Client: The target is an ANTAR domain-containing protein from Bacillota: MLTPGAKGAAPDRRVLVALPGEKNRAQWERLLGEEGFREVAFAASGGEARRLLLAGAWDAVVVSAPLPDEFGHQLAMDAAEEGPGVLLAVKSDQWEEVNARVSPYGVLTLGRPFSRGMFSQAVGLLLASQAKAERYRAENEKLRQKLEELRVVSRAKCLLVEYLHLDEESAHKYMERQAMEERKTRRAVAEEILREYG

The starting minibinder is: MSEEQREDVSFVVEMIRMRLELEAKEFVEKGMSPEKFREEMEKEFEEQLEFWIGMFIADSEEAKEEARRRGREAMKEVVKKFLS

The predicted pose of the binder on its target:
Amino acid sequence: MLTPGAKGAAPDRRVLVALPGEKNRAQWERLLGEEGFREVAFAASGGEARRLLLAGAWDAVVVSAPLPDEFGHQLAMDAAEEGPGVLLAVKSDQWEEVNARVSPYGVLTLGRPFSRGMFSQAVGLLLASQAKAERYRAENEKLRQKLEELRVVSRAKCLLVEYLHLDEESAHKYMERQAMEERKTRRAVAEEILREYG
Amino acid sequence: MSEEQREDVSFVVEMIRMRLELEAKEFVEKGMSPEKFREEMEKEFEEQLEFWIGMFIADSEEAKEEARRRGREAMKEVVKKFLS
């Protein structure tokens, strides 16, 4: 038995629902509001969903397949690369094949019909998984930026060795002095050196 | 039926009622005749039932019949509420 208050700690969660037609939007708002989403937006097609994904940040995307312009599994995979947790709802007889295709991309699939309890648990798992993935993504981006900085600085040092005839230690100190005197990052100094000598 | 199934049926019936009340209010505001009102409500009921059963009612003929029975009762209540 799960308590609703135990799901997700983040305030004001936003969900995008890709669902054919407009008739049942109020009911979907009710359903997702009960799961803790304060903002529920709708797309009637895969194309509209993609435009909304580009225009804003979402905590979750729910795709109810099929959509009028595509089945929806490709949309789900595309959305999963953008950061939100993605739930793809399909008919139960399609579940195994669809799940095998989309699960490597981090898409959670449910075969309908599903109980409300199952839906609620799936949303909870989705948000927990998304939170963990977001932390790793942020850490990896920080590391990637540091590696890129080291790459650029290393190239600049090579140019200083070649054109100013400095040894590596002297090139390093040269760049540190320039960064301090000009109140710039080492990366900015390195980029200036690359522009001048590269 | 299990308690979870009863809860799912109740949810489906609530979703049906919610839509039917919205439709009924709009139909009355448009001045729809009682005969047309009843036709449109029955049509909407069947569409909503099929949709929400397909979403939330597992392969259980007992649960599906209960949803239909309670949903039809809800529809009749809405019709009575909005027609004299």

Consultant: Every structure and outcome here is computed, and none is confirmed by experiment.

Client: I'm tempted to drop the F11L and K76Y candidate. Would I miss a better predicted binder?

Consultant: Yes, it is predicted to bind better and becomes the working design. On binder helix 1, leucine packs against target L31 and R116 as phenylalanine did. Position 76, on helix 3, stays clear of the target. Binder W52 gains contact with target W28 while binder F56 loses target S115, but neither substitution can take sole credit.

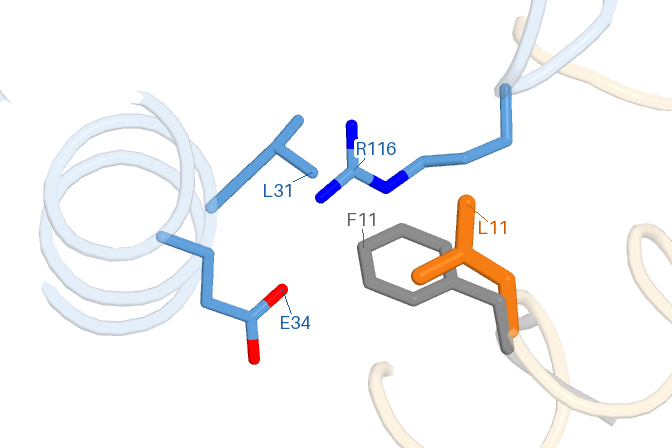
F11L near target L31, E34 and R116, with the old side chain gray, the new one orange and target residues blue. These views use one predicted model apiece and draw its polar contacts as dashes; the description keeps to bonds found in a majority of the models.

Client: Claim: a candidate with E14Y, Q48Y, F56E and A58F binds about as well as the working design. True or false?

Consultant: False; predicted binding is far worse, with no reliable pose. Binder E14 had a salt bridge to target R30, binder Q48 hydrogen-bonded to target N24 and Q27, and the loop's F56 lay against target L31 and F114. Its neighbor A58 only grazed target P113. Putting a charge on that hydrophobic patch is one plausible cost.

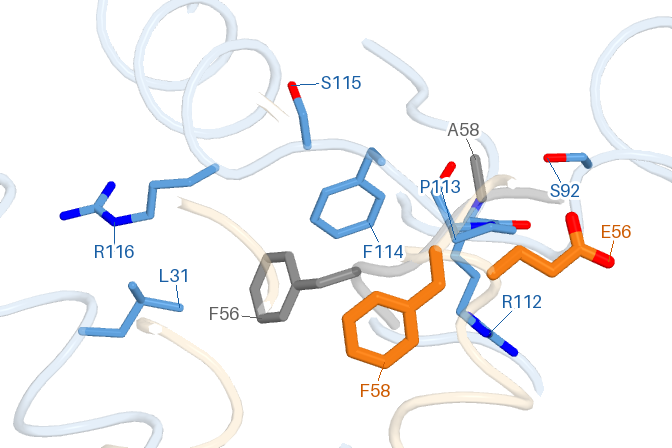
F56E and A58F laid onto the earlier pose, near target L31, P113 and F114.

Client: Do L49V and I57K leave binding intact?

Consultant: No, they impair predicted binding. In the binder's loop, I57 hardly reached target P113, whereas lysine packs against target F114 and S115 and makes a backbone hydrogen bond with F114. Position 49, on helix 2, has no lasting target contact either way, so the contacts don't explain the decline.

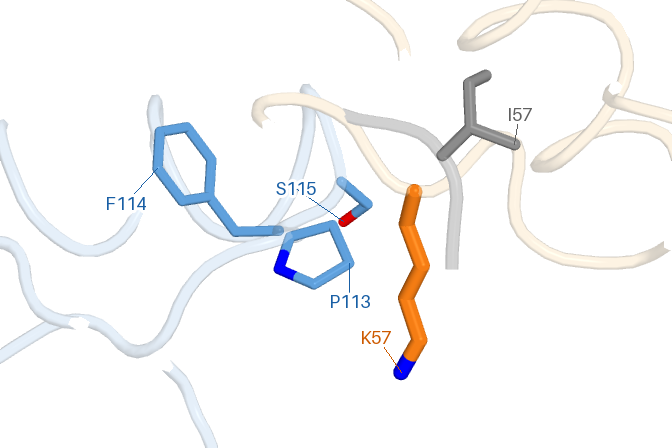
I57K beside target P113, F114 and S115.

Client: Would skipping M18L with I53F cost me a better binder?

Consultant: No, predicted binding declines. Leucine keeps methionine's packing from helix 1 onto target Q27 and R30, and position 53, on helix 2, still just brushes target P113. Binder R19 and F56 even gain contacts, leaving the cause unclear.

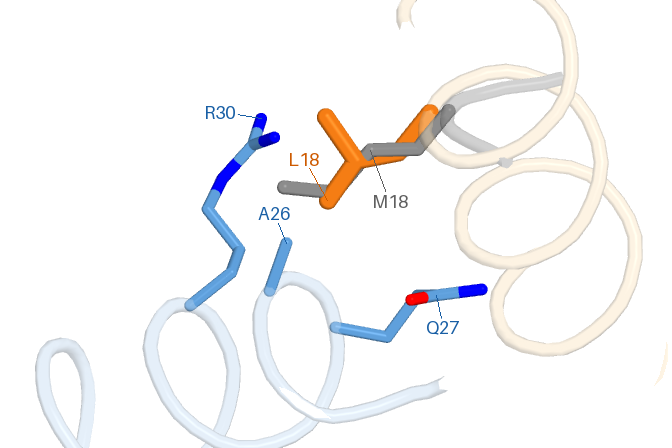
M18L beside target A26, Q27 and R30.

Client: Suppose I say E14K with R19Q matches the working design. True?

Consultant: False; it is predicted to bind far worse. Binder E14's salt bridge gives way to a lysine near the equally positive target R30, which probably repels it. Also on helix 1, R19 had packed against target K23 and hydrogen-bonded to its backbone; glutamine bonds to target Q27 instead.

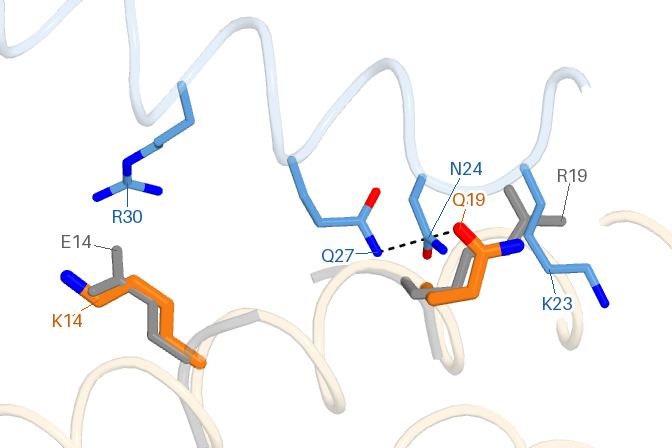
R19Q and E14K near target K23, Q27 and R30.

Client: Does binding survive D8E and E44W?

Consultant: No, the prediction is far worse and gives no trustworthy placement. On binder helix 1, D8 touched target S115 and hydrogen-bonded to the backbone of R116; a longer acid may fit poorly there. On helix 2, E44 made a salt bridge to target K23, which tryptophan cannot. Either could be responsible.

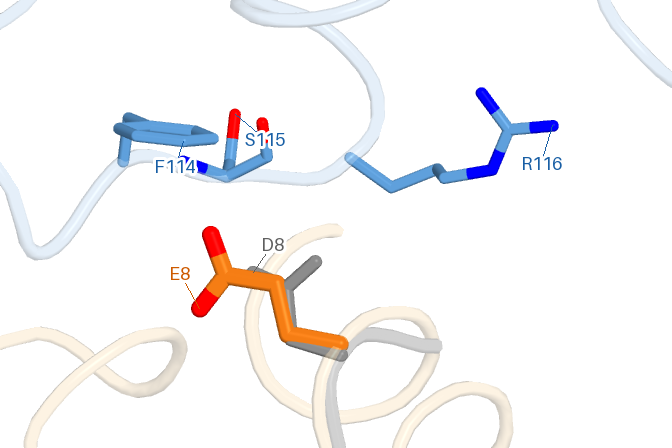
D8E laid onto the earlier pose, near target S115 and R116.

Client: If I leave out M18Q with L22I, do I miss an improvement?

Consultant: No, expected binding drops. Glutamine still lies against target Q27 and R30, and position 22, further along helix 1, still skims target A26. Binder R19 gains target Q27, but binder F56 loses target L31, which may matter.

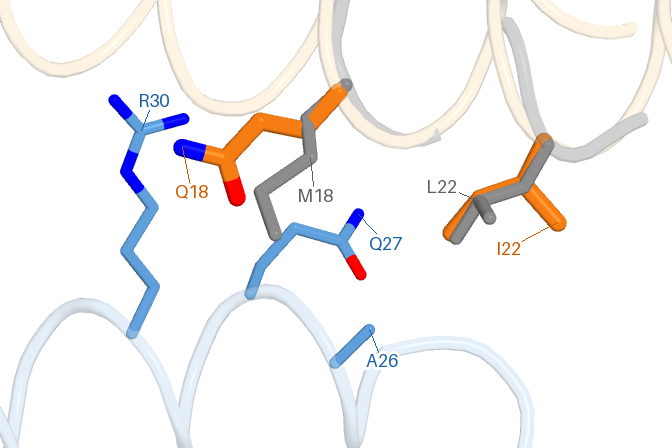
M18Q and L22I beside target A26, Q27 and R30.

Client: Claim: E14A, L22R, F51V and A58G together make little difference. True or false?

Consultant: False; modelled binding is far worse, and the pose is uncertain. Alanine cannot pair with target R30, and valine replaces the helix 2 ring that rested on target N24. Binder L22 and A58 had only glancing contacts, so I suspect the other substitutions, though none is isolated.

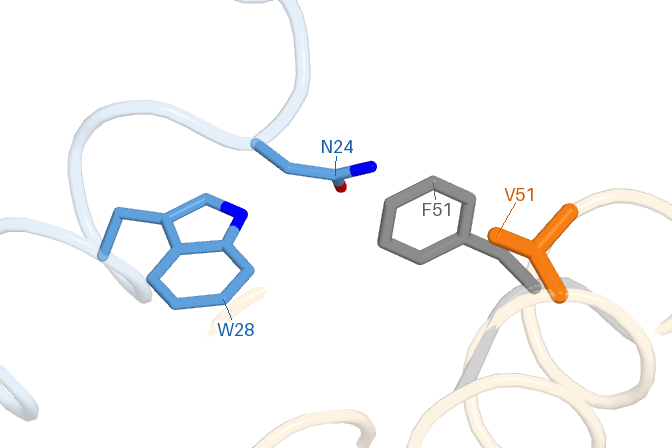
F51V laid onto the earlier pose, near target N24 and W28.

Client: Is binding preserved with L11F, V12L, R19G and I57K?

Consultant: Yes, and it is predicted to improve, making this the working design. The restored F11 packs against target L31 and R116 like the leucine before it. Binder K57 lies along target P113, F114 and S115 with a backbone bond to F114, and binder F56 now reaches target F119.

Position 12 makes no steady target contact, glycine gives up R19's hold on target K23, and binder E4 and D8 let go of target S115. The closer loop may outweigh those losses, although I57K also appeared in a losing candidate.

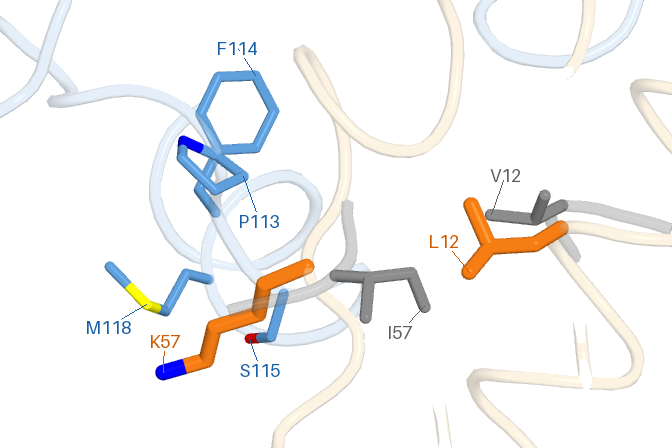
I57K and V12L, with target P113, F114, S115 and M118.

Client: I'm inclined to drop L12V with A24G. Would I lose a better binder?

Consultant: No, computed binding declines. Neither helix 1 position touches the target steadily, before or after. Valine and glycine favor helices less than leucine and alanine, so the cost may lie in the binder's own fold.

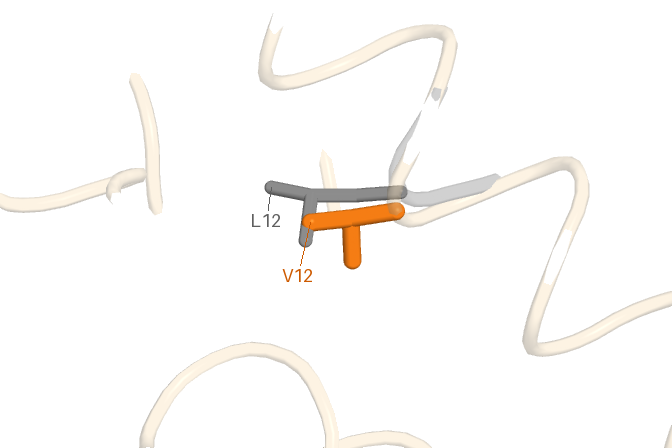
L12V, with no target residue close enough to draw.

Client: True or false: E4Q with F51Y binds about like the working design?

Consultant: False; it is predicted to bind better and becomes the working design. Tyrosine keeps the ring against target N24, and its added hydroxyl offers a likely explanation: a new hydrogen bond to target W28. Position 4 is off the interface in both, though E4Q could contribute indirectly.

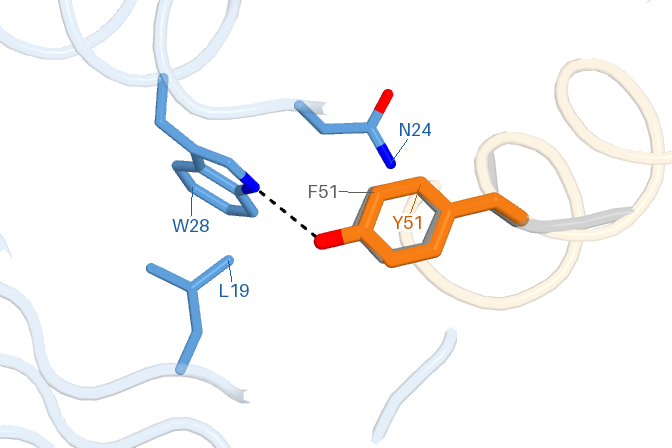
F51Y among target L19, N24 and W28.

Client: Do M15D and E47A leave binding unharmed?

Consultant: No, predicted binding suffers. On helix 1, aspartate keeps methionine's packing and backbone hydrogen bond with target Q27 and adds a salt bridge to target R116. But on helix 2, alanine loses E47's bridge to target K23, and binder F11 slips off target L31. The new charge pair apparently fails to compensate.

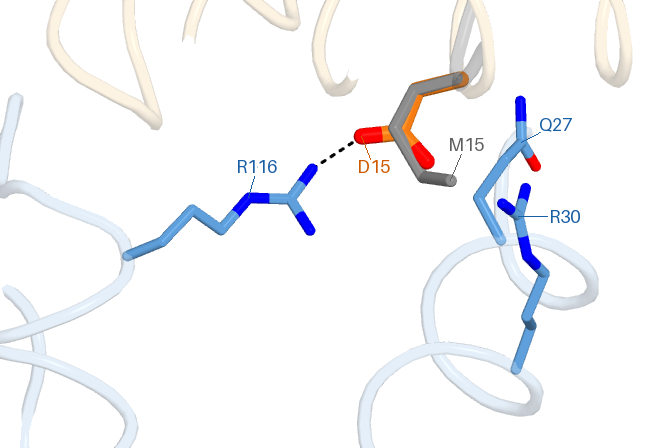
M15D near target Q27, R30 and R116.

Client: Would passing over F11E, E14A, E47L and I53V mean missing a gain?

Consultant: No, modelled binding falls. Binder E11 pairs with target R116, but abandons the packing on L31 and sits near the target's negative E34. The bridges from binder E14 and E47 to target R30 and K23 disappear, as does binder F56's contact with target F119. Position 53 stays marginal. Lost packing and lost charge pairs could both contribute.

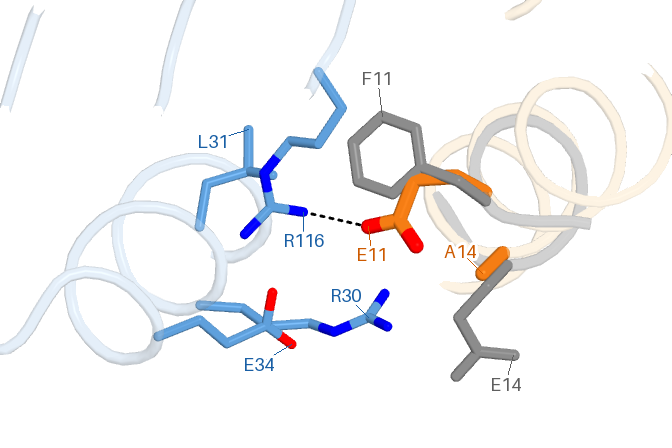
F11E and E14A near target R30, L31, E34 and R116.

Client: Claim: S10T with K57I is about equal to the working design. True?

Consultant: False; predicted binding is worse. Isoleucine loses lysine's packing and backbone bond with target F114 and only grazes P113. Binder F56 also loses target W28 and F119, while position 10 stays off the interface. This suggests K57 helps seat the loop in this design, though S10T is not excluded.

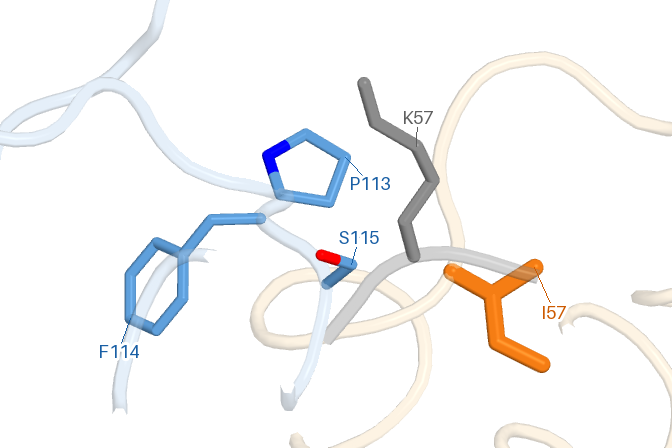
K57I beside target P113, F114 and S115.

Client: Does binding hold up with E7P, E44M, Q48E and F56Y?

Consultant: No, it is expected to be far worse. Binder F56 nestled among target W28, L31, F114, R116 and F119; tyrosine touches only S115 and R116, perhaps because its hydroxyl suits that greasy pocket poorly. Methionine loses E44's bridge to target K23, while binder E48 keeps the bonds to target N24 and Q27. Proline at 7, away from the target, may disturb helix 1.

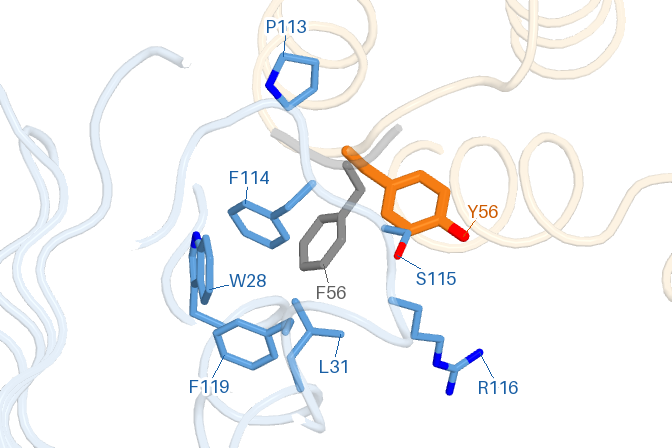
F56Y near target W28, L31, F114, S115, R116 and F119.

Client: I might drop M18L with E23D. Would I forgo a better binder?

Consultant: No, predicted binding is about the same, so the working design stays. Leucine keeps target Q27 but loses A26 and R30. On helix 1, position 23 goes from brushing target K23 to forming a salt bridge with it, while binder E47 loses its own and E44 packs less. That looks like an even trade.

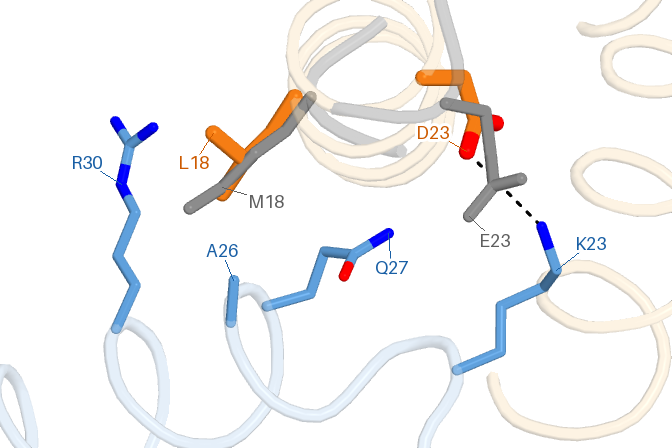
M18L and E23D near target K23, A26, Q27 and R30.

Client: True or false: E14V with Q48W binds about as well?

Consultant: False; computed binding is worse. Tryptophan packs against target K23, N24 and Q27 but lacks glutamine's hydrogen bonds, and valine forfeits the bridge to target R30. Binder E23 gains a bridge to target K23, while binder F56 loses target W28. Bulk seems a poor exchange for those polar contacts.

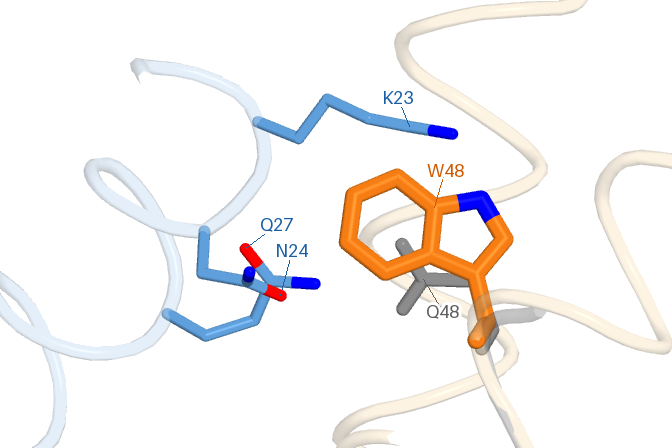
Q48W against target K23, N24 and Q27.

Client: Do M15I, Q48E, Y51F and M55A leave binding intact?

Consultant: No, predicted binding is far worse, with no dependable pose. On helix 2, M55 packed against target W28, R112 and F114, with a backbone bond to F114; alanine probably leaves a gap. Phenylalanine lacks Y51's hydroxyl for target W28, and the binder's M15 and Q48, both contacting target Q27, change too. The blame can't be divided.

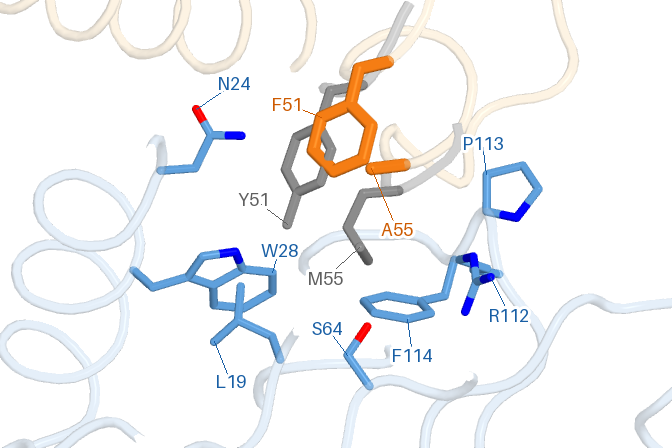
M55A and Y51F laid onto the earlier pose, near target N24, W28, R112 and F114.

Client: Which design comes out best overall?

Consultant: The working design, carrying E4Q, V12L, R19G, F51Y, I57K and K76Y. It is predicted to bind far better than the start, with a confidently modelled interface: MSEQQREDVSFLVEMIRMGLELEAKEFVEKGMSPEKFREEMEKEFEEQLEYWIGMFKADSEEAKEEARRRGREAMYEVVKKFLS

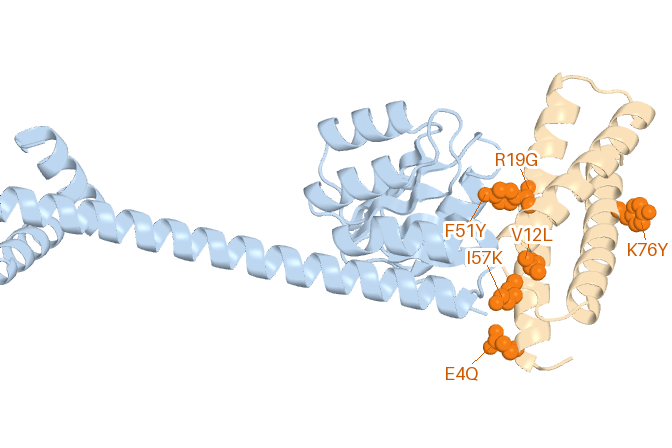
The final complex, target pale blue and binder pale orange, with side chains that differ from the start as orange spheres.

Client: So what does this target want from a binder?

Consultant: The predictions favor a hydrophobic center with polar partners around it. Binder W52, M55 and F56 cover target W28, with the latter pair reaching F114, while phenylalanine or leucine at 11 covers target L31 and R116. Binder M15 and M18 lie against target Q27. Lysine at 57 extends the loop's contact along target P113 and F114.

Around that center, they favor acids at binder 14 for target R30 and at 44 and 47 for target K23, though aspartate at 23 may stand in for 47. Glutamine at 48 suits target N24 and Q27, and tyrosine at 51 adds a bond to target W28.

They disfavor a positive charge facing target R30, acids at binder 11 or 15, polar groups at 56, bulk at 48, shrinking 55, and helix-weakening substitutions in helix 1, with R19G an exception. Because the substitutions always come in groups, each preference remains an inference.